Engineer: The target is an Impact N-terminal domain-containing protein from Fusarium, with this sequence: MSAKRAVQSVLSKPSQPPSWTASKRITEFVAHVAPVTSPSQASSYVESLLESDKRIRNATHNITAWRVRAEGIEHQQFNDDGESGAGSRLLQLMQSMELWDSMVVVTRWYGGAPLGSKRFRLITAVASDAFARAGMVGDKKEEKAKGKKKK

The starting minibinder is: MVYQALRELPDVKDPAAYLRELREDHEFFLAIARAKGSPRAERIVERNFREQLADLRRAVARR

This is the structural model for those sequences.
């Protein structure tokens, strides 16, 4: 599938590119977050991220999670992309922040030395940093005051 | 309705280390929920932790 993506990138660009916000990079990890309005948009945005940056495309893992409310239905999903247990932790982070209509991709390049339990803390830390930099982490009162969407 | 896709038991080689990871995650997520001032988020975080502990106990019992 990734080879077909390269051909598609030559033919056309999405009419509405993702509004990505990136975390600071911590050694082998970086997170990208964006607002999304549908499951299909989240999938399209992952493909767009991989097309935009060869280093990300060639990473060992691109772990994803998203939560959207579409047509009165709540959808949430994650993909470990080979890093067992990581996607569910990203989803739990988003739940603890009460984040909806957003997504995160954590990119990891495996650097040789095993990190053990530290890897999950780094994954959640870069994701949390990205959400904060994107202005998606506010108190409950401020979120309501800014014309939030109903649940 | 929220659909949750994962109830698979963990593959646990070192239960004590795994429990320590669960507690560290729990403290982190709970701190976030408390900073938001959301009792609902706190309840979700606590439920997730209880479910993870139950999964660990079942995984250990199968060994």
């Amino acid at each position: 599938m990734s080879a077909k993506r390269a051909v598609q990138s030559v033919l056309s660009k999405p009419s509405q590119p993702p509004s990505w916000t990136a975390s600071k990079r911590i050694t082998e990890f970086v997170a990208h977050v964006a607002p999304v309005t549908s499951p299909s948009q989240a999938s399209s945005y992952v493909e767009s991220l991989l097309e935009s940056d060869k280093r990300i495309r060639n990473a060992t893992h691109n772990i994803t999670a998203w939560r959207v409310r579409a047509e009165g239905i709540e959808h949430q999903q994650f993909n470990d992309d080979g890093e067992s247990g990581a996607g569910s932790r990203l989803l739990q982070l988003m739940q603890s922040m009460e984040l909806w209509d957003s997504m995160v991709v954590v990119t990891r390049w495996y650097g040789g030395a095993p990190l053990g339990s530290k890897r999950f803390r780094l994954i959640t830390a870069v994701a949390s940093d990205a959400f904060a930099r994107a202005g998606m982490v506010g108190d409950k009162k401020e979120e309501k005051a800014k014309g939030k969407k109903k649940k | 309705m929220v659909y949750q896709a994962l109830r698979e038991l963990p593959d646990v080689k070192d239960p004590a280390a795994y429990l320590r990871e669960l507690r560290e995650d729990h403290e982190f997520f709970l701190a976030i929920a408390r900073a938001k001032g959301s009792p609902r988020a706190e309840r979700i975080v606590e439920r997730n932790f209880r479910e993870q502990l139950a999964d660990l106990r079942r995984a250990v019992a199968r060994r």

Analyst: Every structure and binding outcome here is a prediction, with no experimental measurement behind it.

Engineer: What is the net effect on binding of Lys36→Ala in the binder?

Analyst: A large predicted loss. Lys36, on the binder's first helix, lies against the target's Met97 and hydrogen-bonds to the backbone of Met97 and Gly138. Alanine has neither the reach nor the amino group for this, and the variant cannot be placed reliably on the target. The starting design remains the running best.

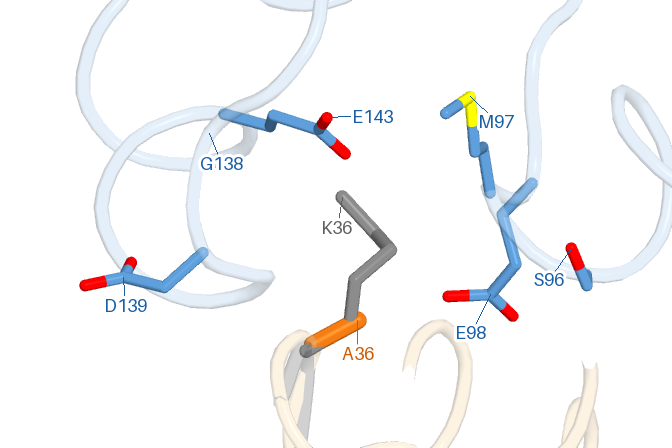
Lys36→Ala overlaid on the earlier pose near target Met97, Glu98 and Gly138, with the old side chain gray, the new one orange and target residues blue. The close-ups each come from a single predicted structure, whose polar contacts are dashed; the discussion ignores those that don't recur across predictions.

Engineer: Does the Leu9→Pro variant bind more tightly than the running best?

Analyst: Yes, it is predicted to, and it becomes the running best. Neither residue makes steady target contact from this binder loop, but the pose shifts, and the binder's Asp25 and Phe29 now rest against the target's Arg89. Proline restricts the backbone, so it may help indirectly by shaping the loop.

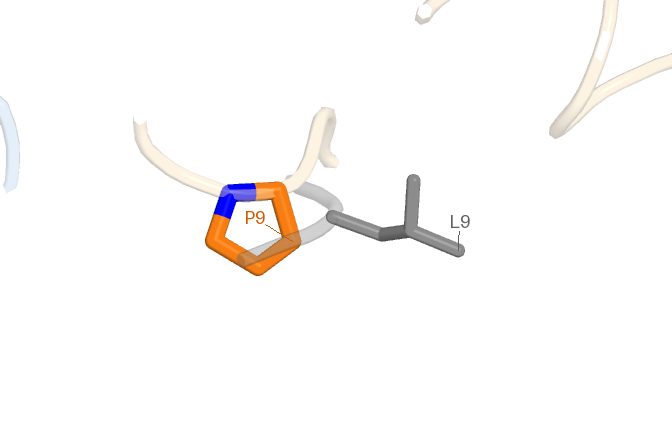
Leu9→Pro, with no target residue near enough to draw.

Engineer: Is Glu8→Asn/Glu21→Gln/Ala33→Lys a poorer binder?

Analyst: Yes, far poorer in the prediction, with no dependable pose, so Leu9→Pro stays the running best. The binder's Glu8 grazes the target around Gly85, Glu21 forms a salt bridge with target Arg89 and contacts Ser117, and Ala33 just reaches target Ser96. The changes remove negative charges and put a long cation in place of a methyl group, but this design cannot separate their effects.

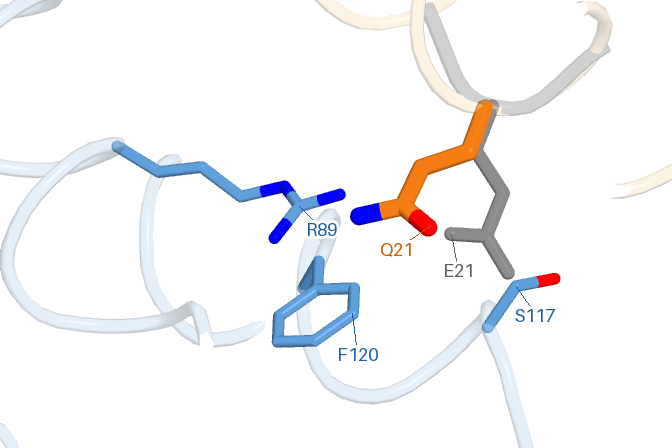
Glu21→Gln overlaid on the earlier pose, beside target Arg89, Ser117 and Phe120.

Engineer: Is binding preserved with Glu21→Lys alone?

Analyst: No, predicted binding is greatly reduced, and the change is dropped. The acid on the first helix that paired with the target's Arg89 becomes a positive charge. Repulsion is a plausible cause, though the modelled placement is too uncertain to show it.

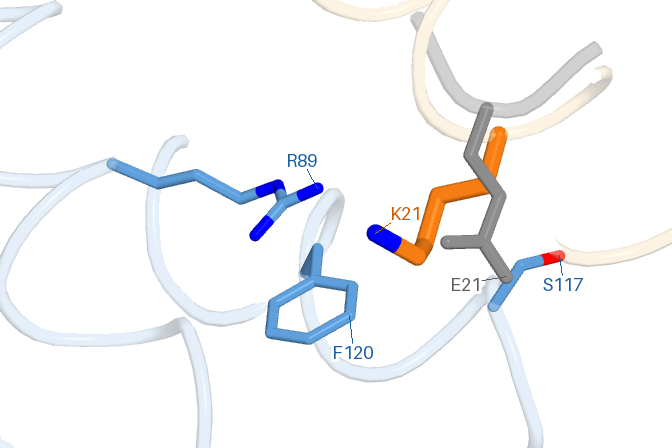
Glu21→Lys beside target Arg89, Ser117 and Phe120.

Engineer: Is binding lower or higher after Leu6→Glu/Glu21→Pro/Gln52→Val?

Analyst: Lower, by prediction, so none of these is kept. The pose shifts, and the binder's loop position 6 loses its hydrophobic contact with target Leu91. Pro21 still touches target Ser117 but cannot pair with Arg89, and proline can strain a helix. Position 52, on the second helix, only skims target Gln92 either way, while the binder's Asn48 gains contact with that glutamine. No single change can be blamed.

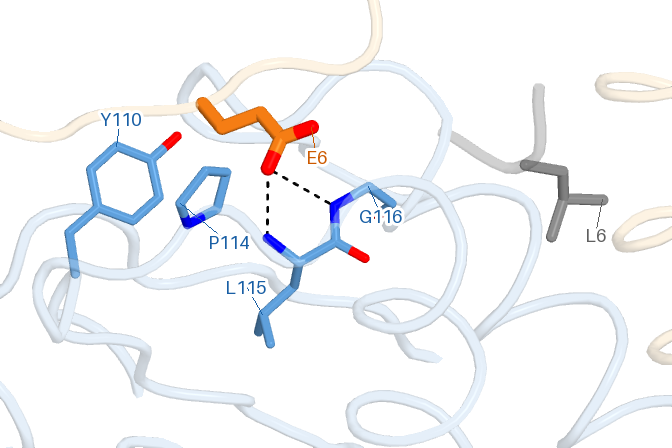
Leu6→Glu, with the old binder overlaid on the new pose, near target Tyr110, Pro114, Leu115 and Gly116.

Engineer: Which better describes Ala33→Ile, a stronger binder than the running best or a weaker one?

Analyst: A much weaker one, as modelled, and it is not kept. Ala33 sits on the first helix, just touching the target's Ser96, and with isoleucine no trustworthy pose emerges. A light contact need not mean spare room: the branched side chain probably crowds the target or the binder's own helices.

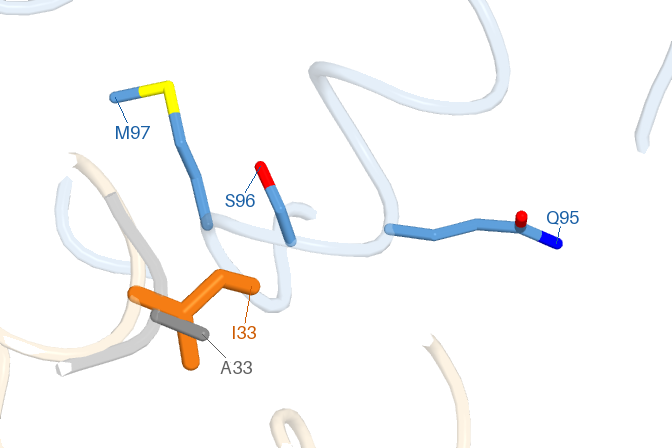
Ala33→Ile overlaid on the earlier pose, facing target Gln95, Ser96 and Met97.

Engineer: What is the net effect of Lys36→Gln?

Analyst: A predicted net loss, so the lysine stays. In the running best it contacts the target's Met97 and Glu98 and hydrogen-bonds to the Met97 backbone. Glutamine keeps touching Met97 and reaches target Lys140, but gives up the hydrogen bond and the positive charge near Glu98. A new salt bridge from binder Arg40 to Glu98 evidently does not compensate.

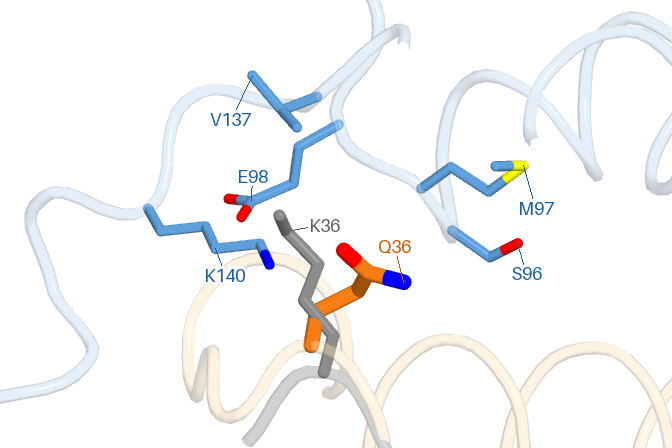
Lys36→Gln near target Met97, Glu98 and Lys140.

Engineer: Does Lys36→Ser bind more tightly than the running best?

Analyst: No, less tightly in the prediction, and it is set aside. The short serine loses the contacts with target Met97 and Glu98, making a backbone hydrogen bond to Lys140 instead. In the shifted pose, binder Arg40 pairs with Glu98 and binder Met1 meets target Ile73. These gains do not seem to replace a long, charged side chain lying along Met97.

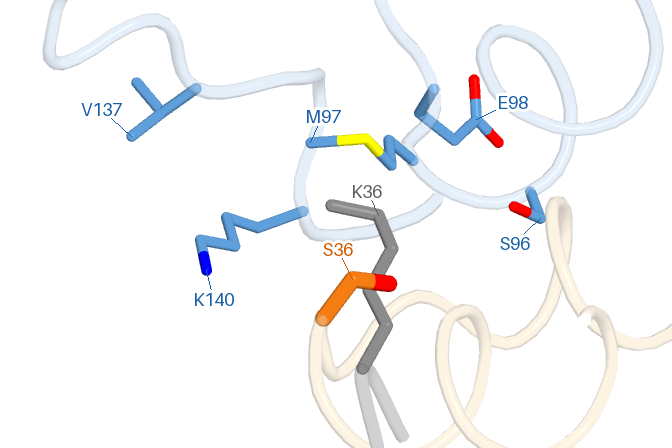
Lys36→Ser near target Met97, Glu98 and Lys140.

Engineer: Is Glu8→Leu/Lys36→Ala/Ala41→Val a poorer binder?

Analyst: Yes, it is predicted to be far poorer, with no credible placement, and the running best stands. Leucine removes the charge from a binder loop residue that brushes target Ser84 and Gly85, while valine adds bulk where the second helix meets target Glu98. Lys36→Ala was very damaging alone in the starting design and might suffice here, so little can be said of the other changes.

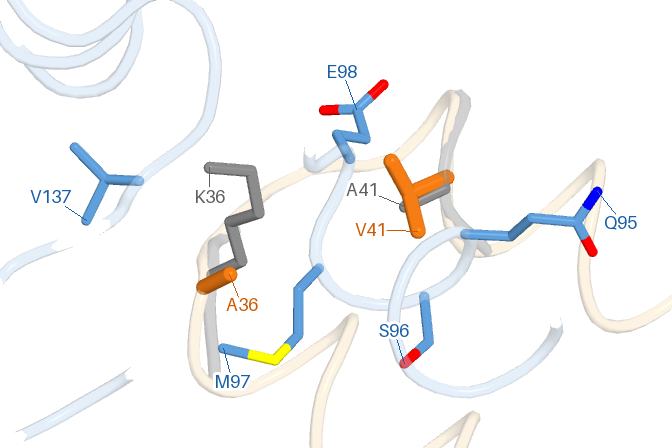
Lys36→Ala and Ala41→Val overlaid on the earlier pose, near target Ser96, Met97 and Glu98.

Engineer: Is binding preserved with Ala35→Arg?

Analyst: Preserved and improved, according to the prediction, so the running best now carries Pro9 and Arg35. Position 35 on the first helix has no steady target contact before or after. Elsewhere, binder Glu8 settles against target Gly85, and binder Lys36 loses its hydrogen bond to the Met97 backbone, which suggests that bond is dispensable. The contacts do not clearly explain the gain.

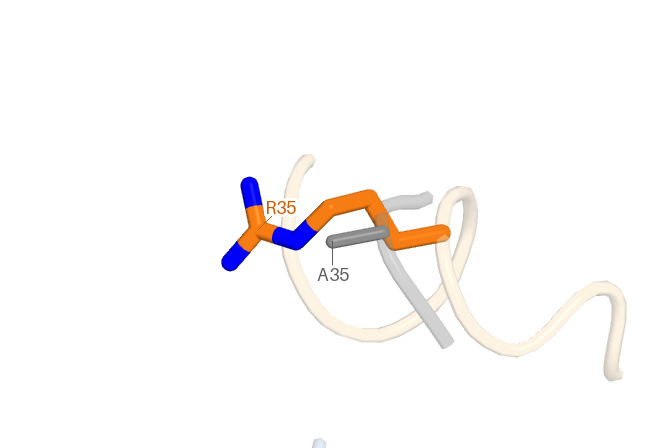
Ala35→Arg, with no target residue within drawing range.

Engineer: Is binding lower or higher after Ala33→Lys on its own?

Analyst: Predicted binding is much lower, and the alanine stays. Its slight contact with target Ser96 gives way to a complex that cannot be modelled with confidence. Flexible, charged lysine fares like branched, hydrophobic isoleucine here, which points to size as the shared problem.

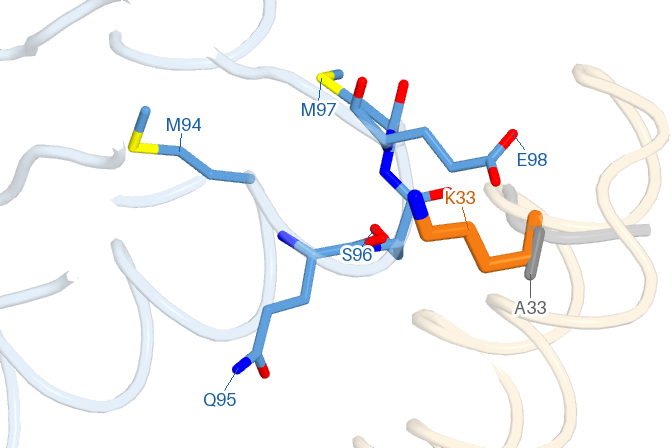
Ala33→Lys overlaid on the earlier pose, near target Gln95, Ser96 and Met97.

Engineer: Is Asp25→Ile a stronger binder or a weaker one?

Analyst: A far weaker one in the prediction, so it is not carried forward. Asp25, on the first helix, lies against the target's Arg89 and forms a salt bridge with it. Isoleucine still touches Arg89 and adds target Phe120, but cannot pair with the charge. Binder Phe28 also gains target Ser128, while binder Glu8 loses a hydrogen bond to the Gly85 backbone. The charge pairing seems to be worth more than the added packing.

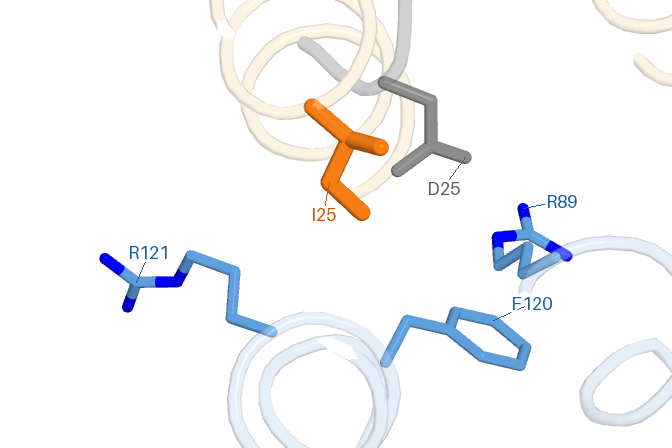
Asp25→Ile beside target Arg89, Phe120 and Arg121.

Engineer: What is the net effect of Gly37→Trp/Arg40→Gly/Gln52→Asn?

Analyst: A large predicted loss, without a reliable pose, and all are discarded. The binder's Gly37 has no steady target contact, and Arg40 and Gln52 only graze target Glu98 and Gln92, respectively. Tryptophan might distort the turn between the helices, and glycine might loosen the second helix, but neither idea is tested separately.

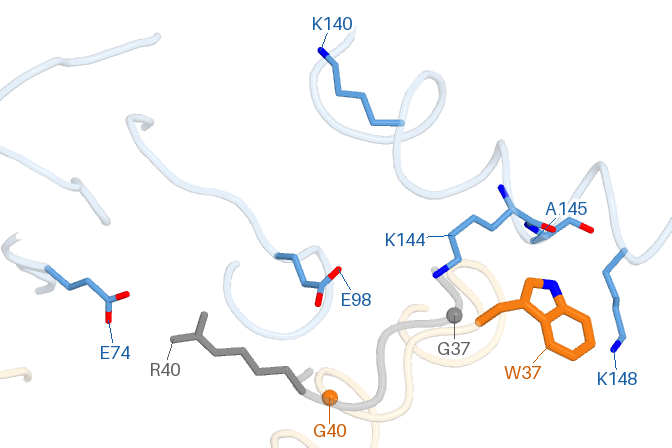
Gly37→Trp and Arg40→Gly near target Glu74, Glu98 and Lys140.

Engineer: Does Ser38→Asn bind more tightly than the running best?

Analyst: No, it is expected to bind far less tightly, so serine stays. Both residues hydrogen-bond to the target's Glu98 from the loop between the binder's helices, and the only contact lost is between binder Glu8 and target Gly85. That hardly accounts for so large a drop; perhaps the larger amide suits the turn less well.

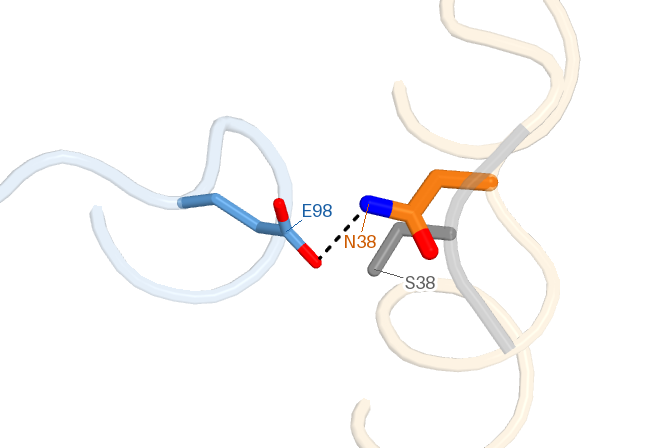
Ser38→Asn beside target Glu98.

Engineer: With Pro9 and Arg35 in place, is Lys36→Ala a poorer binder?

Analyst: Yes, far poorer as computed, and it is again dropped. Alanine loses the lysine's contacts with target Met97 and Glu98. The pose shifts, binder Glu8 leaves target Gly85, and the binder's N-terminus meets target Val46 and Asn79. Since Lys36 already lacks its backbone hydrogen bond in the running best, its value probably lies in its length and charge.

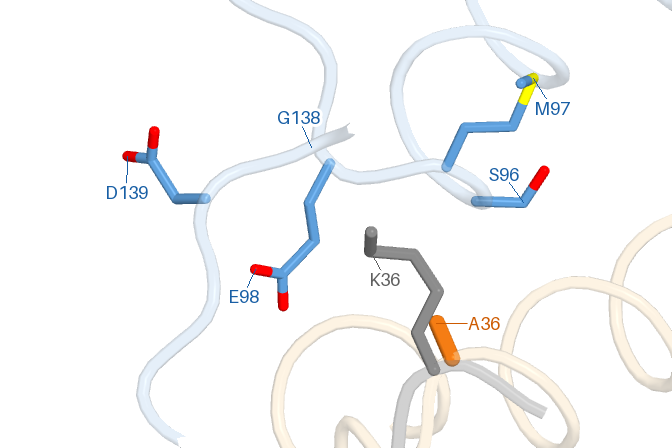
Lys36→Ala near target Met97, Glu98 and Asp139.

Engineer: Is binding preserved with Pro10→Trp/Glu21→Leu/Asp25→Glu?

Analyst: Preserved and improved in the prediction, making this the running best. The binder's Trp10, like the proline before it, has no steady target contact. Leu21 keeps touching target Ser117 but gives up the salt bridge to Arg89, while Glu25 retains both its packing and its salt bridge with that arginine. As the pose shifts, binder Tyr18 hydrogen-bonds to Arg89, binder Asn48 contacts target Gln92, and binder Glu8 leaves Gly85. An acid at 21 is therefore not essential in this setting, perhaps because Glu25 and Tyr18 satisfy Arg89. No one change can take the credit.

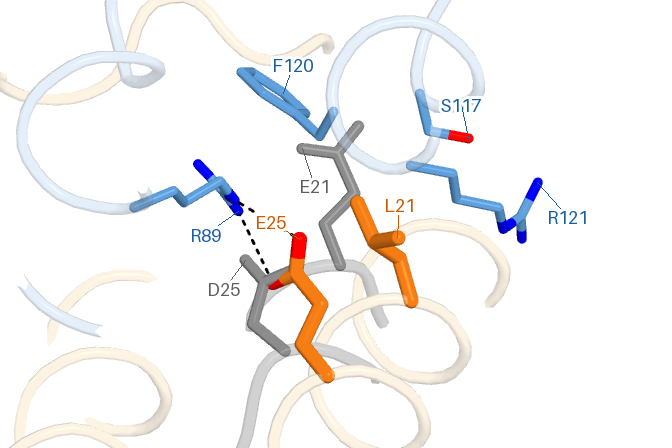
Glu21→Leu and Asp25→Glu near target Arg89, Ser117, Phe120 and Arg121.

Engineer: Which design is best overall?

Analyst: That one, combining Leu9→Pro/Pro10→Trp/Glu21→Leu/Asp25→Glu/Ala35→Arg. It has a confidently modelled interface and is predicted to bind far better than the start. Its sequence is: MVYQALREPWDVKDPAAYLRLLREEHEFFLAIARRKGSPRAERIVERNFREQLADLRRAVARR

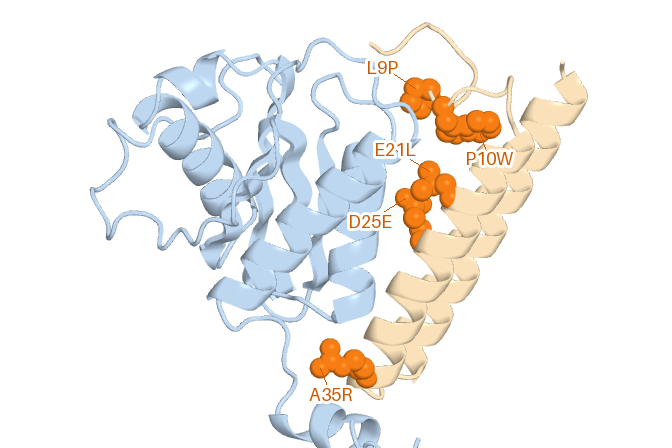
The whole final complex, with the target pale blue, the binder pale orange and side chains that differ from the start as orange spheres.

Engineer: What does this target want from a binder?

Analyst: The predictions favor a hydrophobic center with charged and polar partners around it. The binder's Phe29, Ile32 and Val45 cover the target helix bearing Gln92, Leu93, Ser96 and Met97. Binder Phe28 meets target Thr124, Ile44 and Asn48 engage target Gln95, and Glu24 pairs with target Arg121, although none of these positions was varied.

Among the varied binder positions, the predictions favor an acid at 25 for target Arg89, a long, positive lysine at 36 along target Met97, a small alanine at 33 near target Ser96, and serine at 38 for target Glu98. Position 21 accepts glutamate, or leucine in the company of Trp10 and Glu25. Pro9 and Arg35 help, apparently indirectly.

The predictions argue against a positive charge at 21, isoleucine in place of the acid at 25, bulk at 33, shorter neutral residues at 36, and even the modest step to asparagine at 38.